Engineer: The target is a Txe/YoeB family addiction module toxin from Lactobacillus, and the binder is an antibody Fv.

Target sequence: MDLIWTDRAWNEYLTWYSKGESKIVKRINKLIEDIKRHPYTGIGRPEGMQKDSQHRWARRVTHSDRLVYCIEDHRLVIYSCMTHYEGFKNDK

Starting design: VH: QVQLVESGPEMRKPGESLKISCKTSGYVSSKNLIAWVRQLPGKGLQWMGIIILNTGQTRYHPSVQGHVTMSTDSSLTTAYLQWSSLKASDTGIYYCARVKVILPGLIIFVSWGQGTLVTVSS VL: DIQLTQSPDSLAVSLGERATINCKSSQSLFDTTVNRNLLAWYQHKSGQPPKLLFFWATTRASGVSDRFSGSGSGTDFTLTIDNLQAEDVALYYCQHTTYFNWNFGQGTKLEIK

A model of the two together, with the target as the first chain:
């Protein structure tokens, strides 16, 4: 399964890294590997986004931050990994 | 491949300022991480820190924190390493390198500049 | 902070013979998330920038001769150079690539006996 980062997600990942937040970077890596094995179950309290046109899912990175992703044509697309959000109910 | 071209050799006296550069050319990605690595006389390679070119965010090795500053230009294609006050102990060769993230958790230094010799003496 | 200790600090090996360089880490470099040892090897010839030889301890970088091999896991790693040639004279470094500072070992100087 190919791993694709949006520009936002990549910049957020590197921001965690540049801040020296090694536990958070390691957490994100663990979540990604878990998603590859079972996309919609597993660690980080997986949750599907209601009324999301891109059918995105979220997993918990920290209390405040979520890893937002979808599976598309056997690709894992990461949309963000650093921000607290209420969901994507009104996204598009 | 990204090519890294560093600025030329520098001679300075202790207490002087200096800014050296590492220009990326060829395929340029807004996602590039640039590391600085030095080799002091009689010592091995020491990484000094990284800069994310497209955001300007930095992480320094503790041994150089507060002594050097890393920055980028407005076009986000050039990384800089600068001292406000050089010491004789800063004499050495300074490399820039592109840090590639192949997978989460894999960090390798894949493309290197030619090195900048910095000589600091009275 | 993870420290890397190489041995020996220098060695001289006859042409055509085998050179062995060891790297010991103060902590395990095995990452259970990616199931890999996060260690790299570099060759540094005088007047040239460093060249990546191996990553993940055992994975050969592009353009590296199959005379070179990387082995080991956890805290103990080895770079082996078979059929030593004159162009192999260099400094060799291990480097950890975990999520902390990316320290190099102190280096090993390889010369022709």
């Amino acid at each position: 399964m190919d791993l694709i980062w949006t520009d936002r997600a990549w910049n957020e990942y590197l921001t965690w890294y540049s801040k020296g937040e090694s536990k958070i970077v390691k957490r994100i890596n663990k979540l990604i590997e878990d998603i590859k094995r079972h996309p919609y179950t597993g660690i980080g309290r997986p949750e599907g986004m209601q009324k999301d046109s891109q059918h995105r899912w979220a997993r918990r990175v920290t209390h405040s931050d979520r890893l937002v992703y979808c599976i598309e044509d056997h690709r894992l697309v990461i949309y963000s990994c650093m921000t607290h959000y209420e969901g994507f109910k009104n996204d598009k | 491949q990204v090519q890294l071209v560093e600025s030329g050799p520098e001679m300075r006296k202790p207490g002087e300022s200096l800014k050296i550069s590492c220009k990326t050319s060829g395929y340029v990605s807004s996602k590039n991480l640039i590391a600085w690595v030095r080799q002091l006389p009689g010592k091995g390679l020491q990484w000094m820190g990284i800069i994310i070119l497209n955001t300007g965010q930095t992480r320094y090795h503790p041994s150089v924190q507060g002594h050097v500053t890393m920055s980028t230009d407005s076009s986000l294609t050039t990384a800089y390493l600068q001292w406000s006050s050089l010491k004789a102990s800063d004499t050495g060769i300074y490399y820039c390198a592109r840090v590639k993230v192949i997978l989460p958790g894999l960090i390798i230094f894949v493309s290197w500049g030619q090195g900048t010799l910095v000589t600091v003496s009275s | 902070d993870i420290q890397l200790t190489q041995s020996p600090d220098s060695l001289a090996v006859s042409l055509g013979e085998r050179a062995t360089i060891n790297c010991k880490s103060s902590q395990s470099l095995f990452d259970t998330t990616v199931n890999r040892n996060l260690l790299a090897w570099y060759q540094h010839k005088s007047g040239q920038p460093p060249k990546l030889l191996f990553f993940w301890a055992t994975t050969r970088a592009s353009g590296v001769s199959d005379r070179f091999s990387g082995s080991g896991s956890g805290t103990d790693f080895t770079l082996t150079i078979d059929n030593l040639q004159a162009e192999d004279v260099a400094l060799y470094y291990c480097q950890h690539t975990t999520y902390f500072n990316w320290n190099f070992g102190q280096g090993t100087k390889l010369e022709i006996k």

How does it sit?

Analyst: It has no reliable pose. All structures and binding effects here are computed, not measured. Numbering runs sequentially along each chain. Binder residues are marked heavy or light; unmarked residues are the target's.

Engineer: Are heavy K31Y, L33F and R59Q with light Y99N an upgrade?

Analyst: No, a predicted downgrade, so the start remains the incumbent. Neither version settles on the target, so contacts cannot explain it.

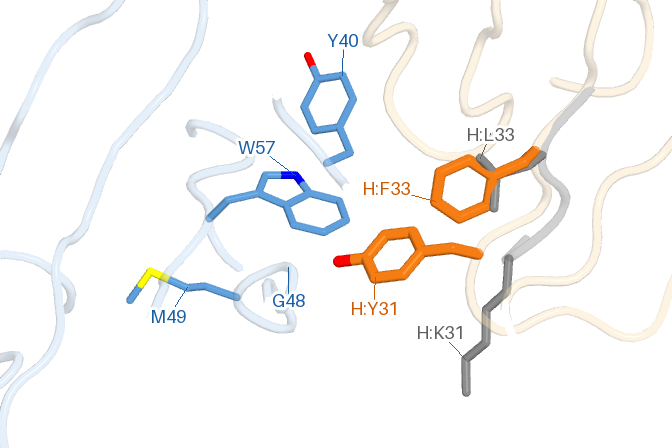
Heavy K31Y and L33F near target Y40, G48, M49 and W57, with the old binder overlaid on the new pose, old side chains gray, new ones orange and target residues blue. Here and below, any dashes link polar atoms that lie close in one sampled model; the discussion ignores those that don't recur across predictions.

Engineer: Classify light V34Y: enhancing, neutral or detrimental?

Analyst: Enhancing, by prediction, and it becomes the incumbent. A pose emerges, with this CDR-L1 tyrosine against N29 and E33. Its long, polar-tipped ring plausibly reaches a helix surface that valine cannot.

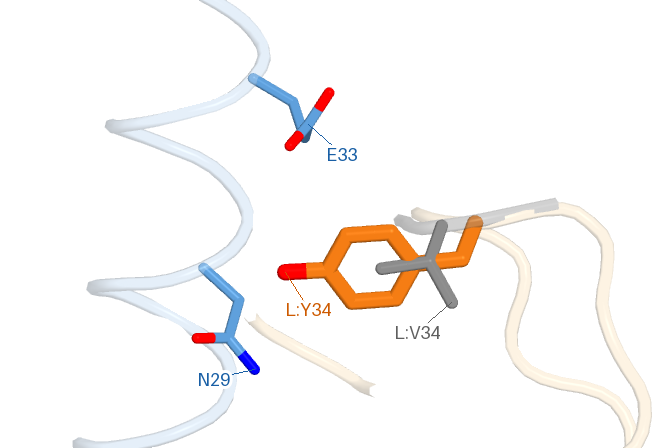
Light V34Y with target N29 and E33.

Engineer: Do heavy G105D, light Y99E and light F100W make a tighter or looser binder?

Analyst: Looser, as modelled, so they are dropped. Heavy G105 grazes N29 in the incumbent, light Y99 lies along S22, V25 and K26, and light F100 covers Y17 and G20 through S22. The variant has no dependable pose, and no single swap can be blamed.

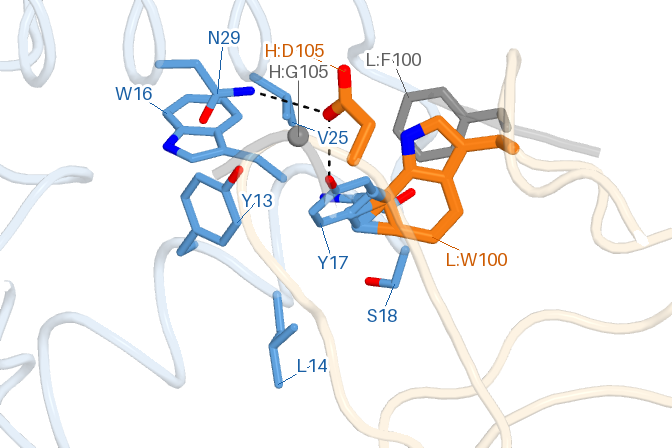
Light F100W and heavy G105D with target Y13, Y17, V25 and N29.

Engineer: With heavy I52Q, light F100S and light W102P, is it a weaker or stronger partner?

Analyst: Much stronger, the predictions suggest, and all are kept. In CDR-H2, isoleucine only leans on L14. Glutamine retains that and hydrogen-bonds to N11 and T15, so its amide seems suited to this polar edge. Both light positions give up most of their contact, while heavy L33 and I50 move against Y17. The credit belongs to the set.

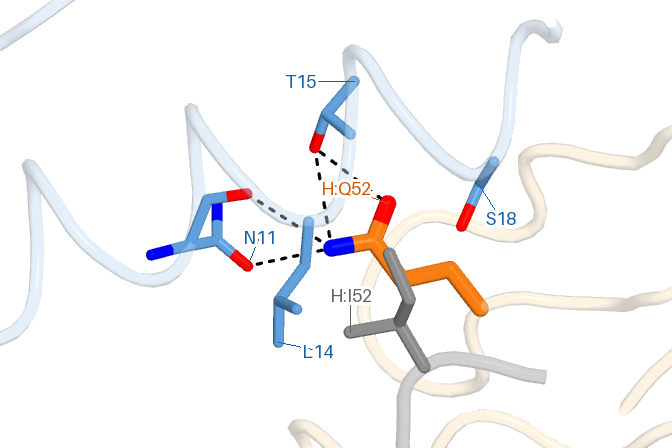
Heavy I52Q with target N11, L14, T15 and S18.

Engineer: How would binding shift with heavy S30T, Q57V and V101F plus light T98D?

Analyst: It is expected to strengthen, giving a new incumbent. In CDR-H3, phenylalanine extends valine's contact with W10 and L14 to Y13 and Y17, a sensible fit for a largely aromatic patch. Heavy V57 still rests on S18 and K19, while heavy T30 and light D98 only skim the target. The ring may drive the gain, but it is not isolated.

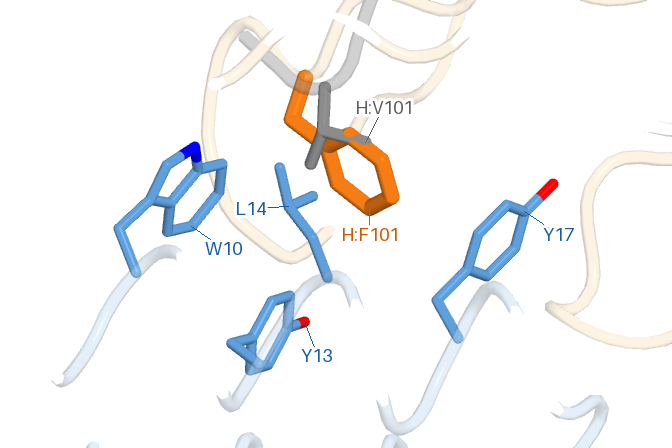
Heavy V101F with target W10, Y13, L14 and Y17.

Engineer: Is heavy P104L an upgrade?

Analyst: More of a predicted sidegrade, so proline stays. Proline touches L3, and leucine also reaches W5, W10, Y13 and N29. Wider coverage brings no clear gain, perhaps because it costs the loop proline's rigidity.

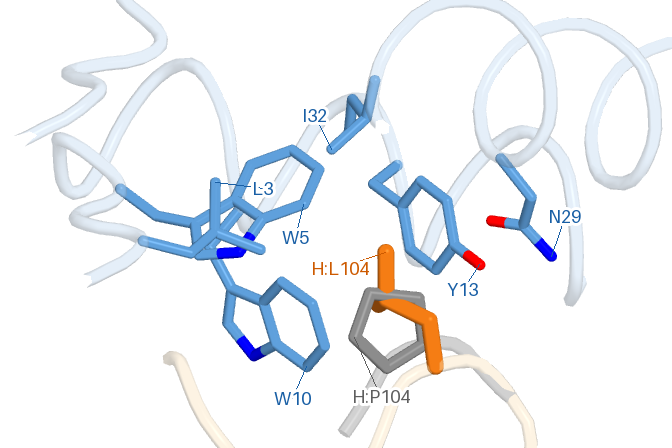
Heavy P104L with target L3, W5, W10, Y13 and N29.

Engineer: How would you classify light Y34E?

Analyst: Detrimental in the prediction, and discarded. The ring's contact with N29 and E33 gives way to a carboxylate close to E33, which probably repels it.

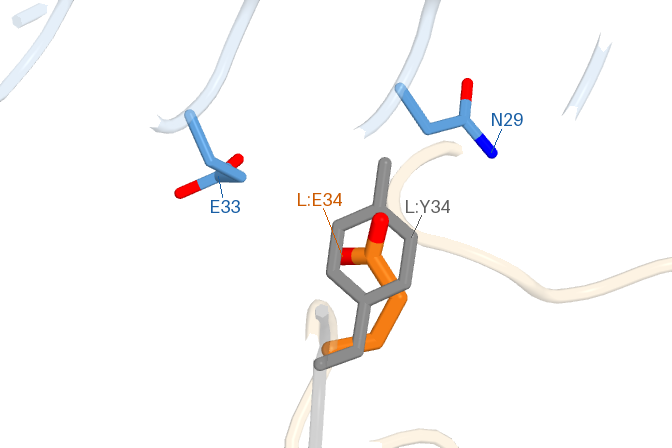
Light Y34E with target N29 and E33.

Engineer: Tighter or looser with heavy L53P, I107P and V110D plus light T97N?

Analyst: Computed to be tighter, and this becomes the incumbent. Heavy 107 meets Y17 before and after, and the other swapped positions make no lasting contact. Elsewhere, heavy K31 gains a backbone hydrogen bond to W10 and heavy P104 reaches W5, though heavy F101 leaves Y13. The swaps may work by reshaping the loops.

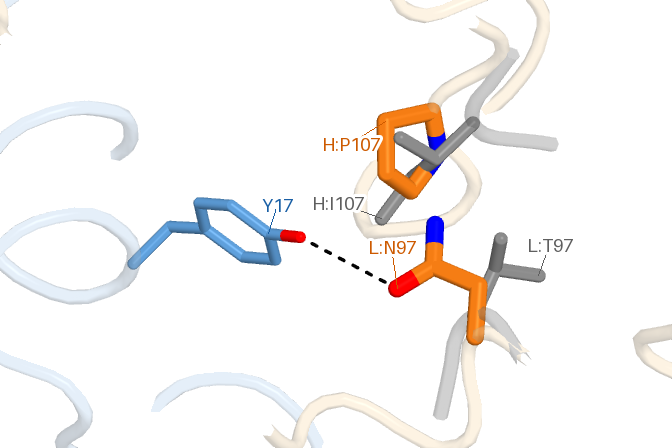
Heavy I107P and light T97N with target Y17.

Engineer: Is the light N97E variant a weaker or stronger partner?

Analyst: Apparently neither, in the model, so asparagine stays. Neither residue engages the target, and a new hydrogen bond from light Y34 to N29 makes no evident difference.

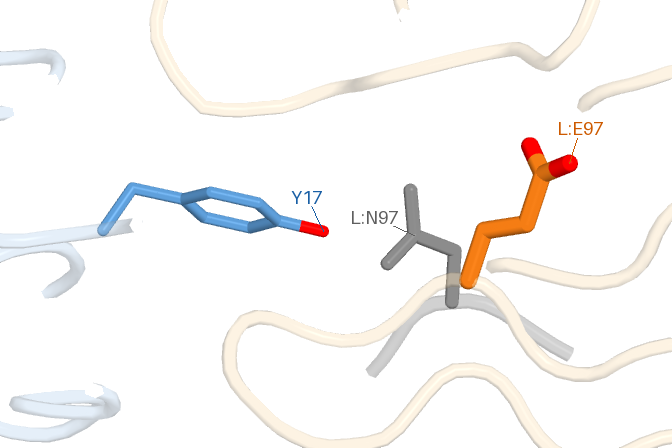
Light N97E with target Y17.

Engineer: How would binding shift with heavy L33P and P104A plus light T33H and D98R?

Analyst: It is predicted to weaken sharply, so the incumbent holds. Heavy P33 keeps L14 and Y17, but heavy A104 touches only Y13, losing L3, W5 and a backbone hydrogen bond to N29. Light H33 trades N29 for K30, light R98 puts positive charge beside K26, and light Y99 slips off V25 and K26. The lost nonpolar packing is a plausible cause, though not a proven one.

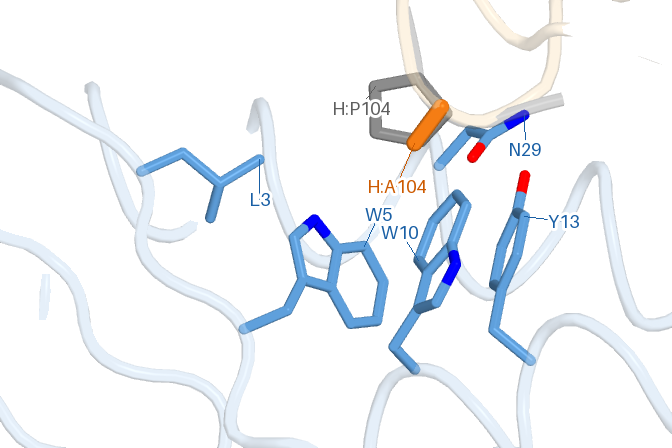
Heavy P104A with target L3, W5, W10, Y13 and N29.

Engineer: Is light S100Y an upgrade?

Analyst: No, a sidegrade as computed, and not adopted. Serine brushes Y17, whereas tyrosine lies on G20 in a target loop. A ring there seems to add little.

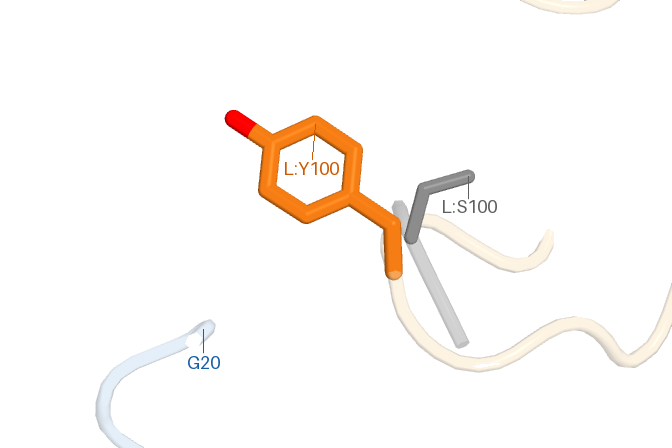
Light S100Y with target G20.

Engineer: Is light D98F enhancing, neutral or detrimental?

Analyst: Neutral by prediction, so aspartate remains. Both only graze K26, which suggests the negative charge contributes little.

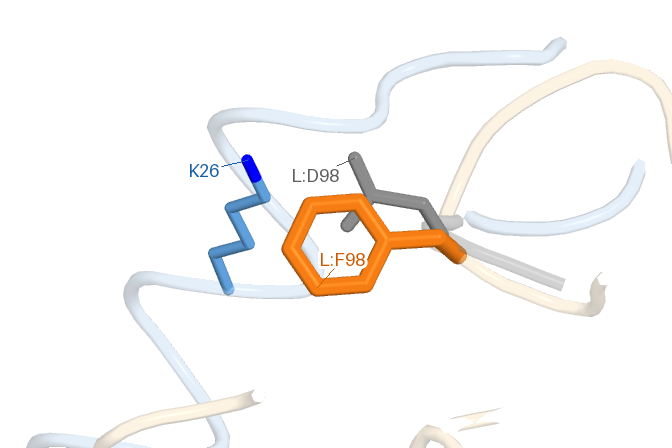
Light D98F with target K26.

Engineer: Does heavy G105R bind more tightly or loosely?

Analyst: Neither; predicted affinity about matches the incumbent, which stays. Glycine's backbone hydrogen-bonds to Y13. Arginine instead lies against W5, Y13 and I32, hydrogen-bonds to N29 and forms a salt bridge with E33. Losing the backbone bond and heavy P104's contact with W5 may offset those gains.

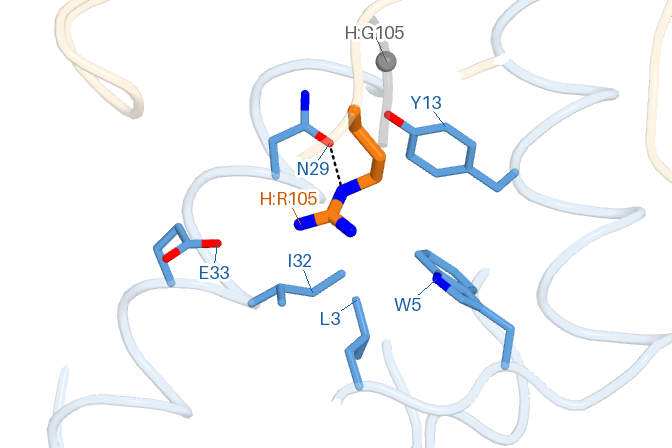
Heavy G105R with target W5, Y13, N29, I32 and E33, the old binder overlaid on the new pose.

Engineer: Weaker or stronger with heavy I50L and T58A plus light Y34I and D98R?

Analyst: Neither, going by the prediction, so none is kept. The heavy swaps preserve their contacts around Y17 and S18. Light I34 lets go of N29 and E33, and light R98 again sits near K26, while heavy F101 regains Y13 and light T33 reaches K30. So the tyrosine appears replaceable in this combination, and that arginine alone is unlikely to explain the earlier sharp drop.

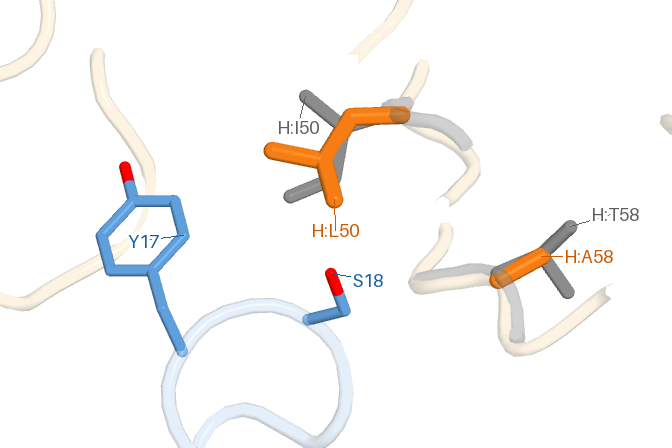
Heavy I50L and T58A with target Y17 and S18.

Engineer: What happens to binding with heavy P107R and light Y34H, D98H and Y99W?

Analyst: It would likely weaken, the model says, and the incumbent stands. Heavy R107 still meets Y17, but light H34 loses E33 and light H98 leaves K26. Light W99 keeps V25 and K26, exchanging tyrosine's hydrogen bond to N29 for a backbone bond to S22. Any of these swaps could contribute.

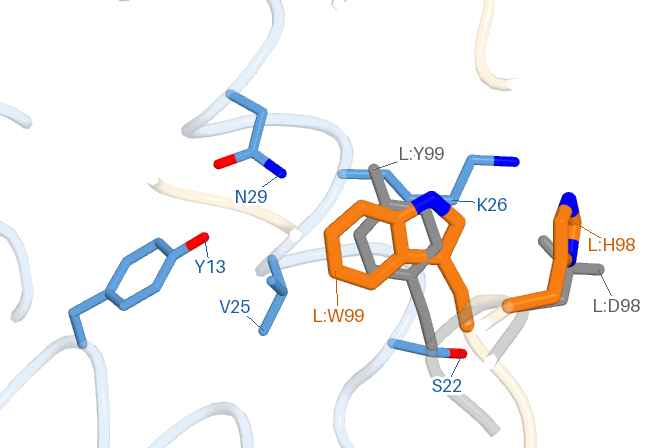
Light Y99W and D98H with target S22, V25, K26 and N29.

Engineer: Is heavy Q52W an upgrade?

Analyst: No, a modelled downgrade, so glutamine stays. Tryptophan rests on N11 and L14 but loses the hydrogen bonds to T15 and the N11 backbone. This round supports the idea that the site favors polar pairing over bulk.

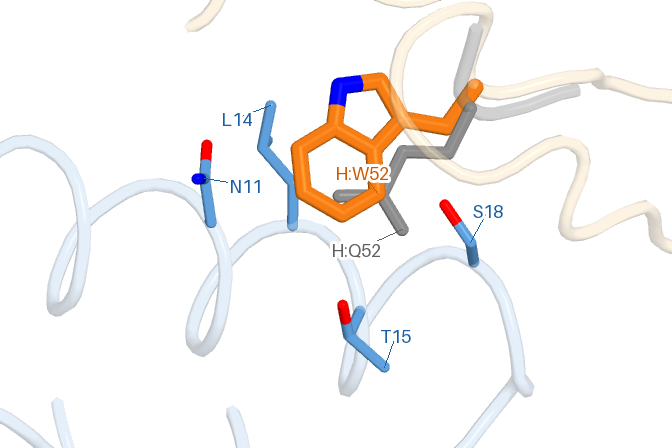
Heavy Q52W with target N11, L14, T15 and S18.

Engineer: And how would you classify heavy I50L alone?

Analyst: Neutral, as predicted, leaving isoleucine in place. Both isomers sit against Y17 and S18, so the branching seems unimportant.

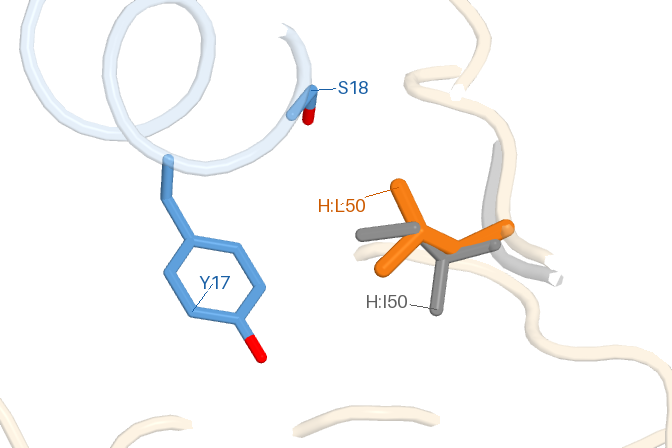
Heavy I50L with target Y17 and S18.

Engineer: Which design is best overall?

Analyst: The incumbent from round eight, predicted to bind far better than the start, with a confidently modelled interface. It carries heavy S30T, I52Q, L53P, Q57V, V101F, I107P and V110D, and light V34Y, T97N, T98D, F100S and W102P.

Final design: VH: QVQLVESGPEMRKPGESLKISCKTSGYVSTKNLIAWVRQLPGKGLQWMGIIQPNTGVTRYHPSVQGHVTMSTDSSLTTAYLQWSSLKASDTGIYYCARVKFILPGLPIFDSWGQGTLVTVSS VL: DIQLTQSPDSLAVSLGERATINCKSSQSLFDTTYNRNLLAWYQHKSGQPPKLLFFWATTRASGVSDRFSGSGSGTDFTLTIDNLQAEDVALYYCQHNDYSNPNFGQGTKLEIK

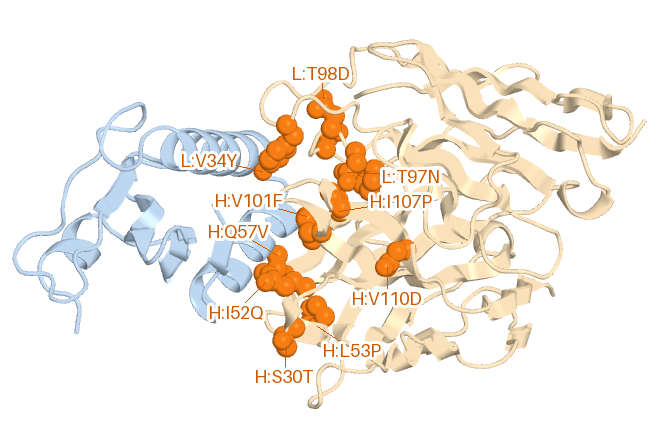
The final complex, with the target pale blue, the binder pale orange and side chains that differ from the start as orange spheres.

Engineer: What does this target want from a binder?

Analyst: The predictions favor nonpolar cover over W10, L14 and Y17, supplied by aromatic heavy F101 with heavy L33, I50 and P107. Beside that patch, they favor amides: heavy Q52 bonds to N11 and T15, and heavy N54 to N11. Proline or leucine suits heavy 104 against L3, W5 and Y13. On the next helix, they favor tyrosines, light Y99 along S22 to N29 and light Y34 at N29 and E33, though the latter is not indispensable.

They argue against an acid at light 34, a bulky ring at heavy 52 and, less certainly, shrinking heavy 104. Larger side chains at heavy 105 and light 98 or 100 bring no predicted gain, so extra contact alone is a poor guide.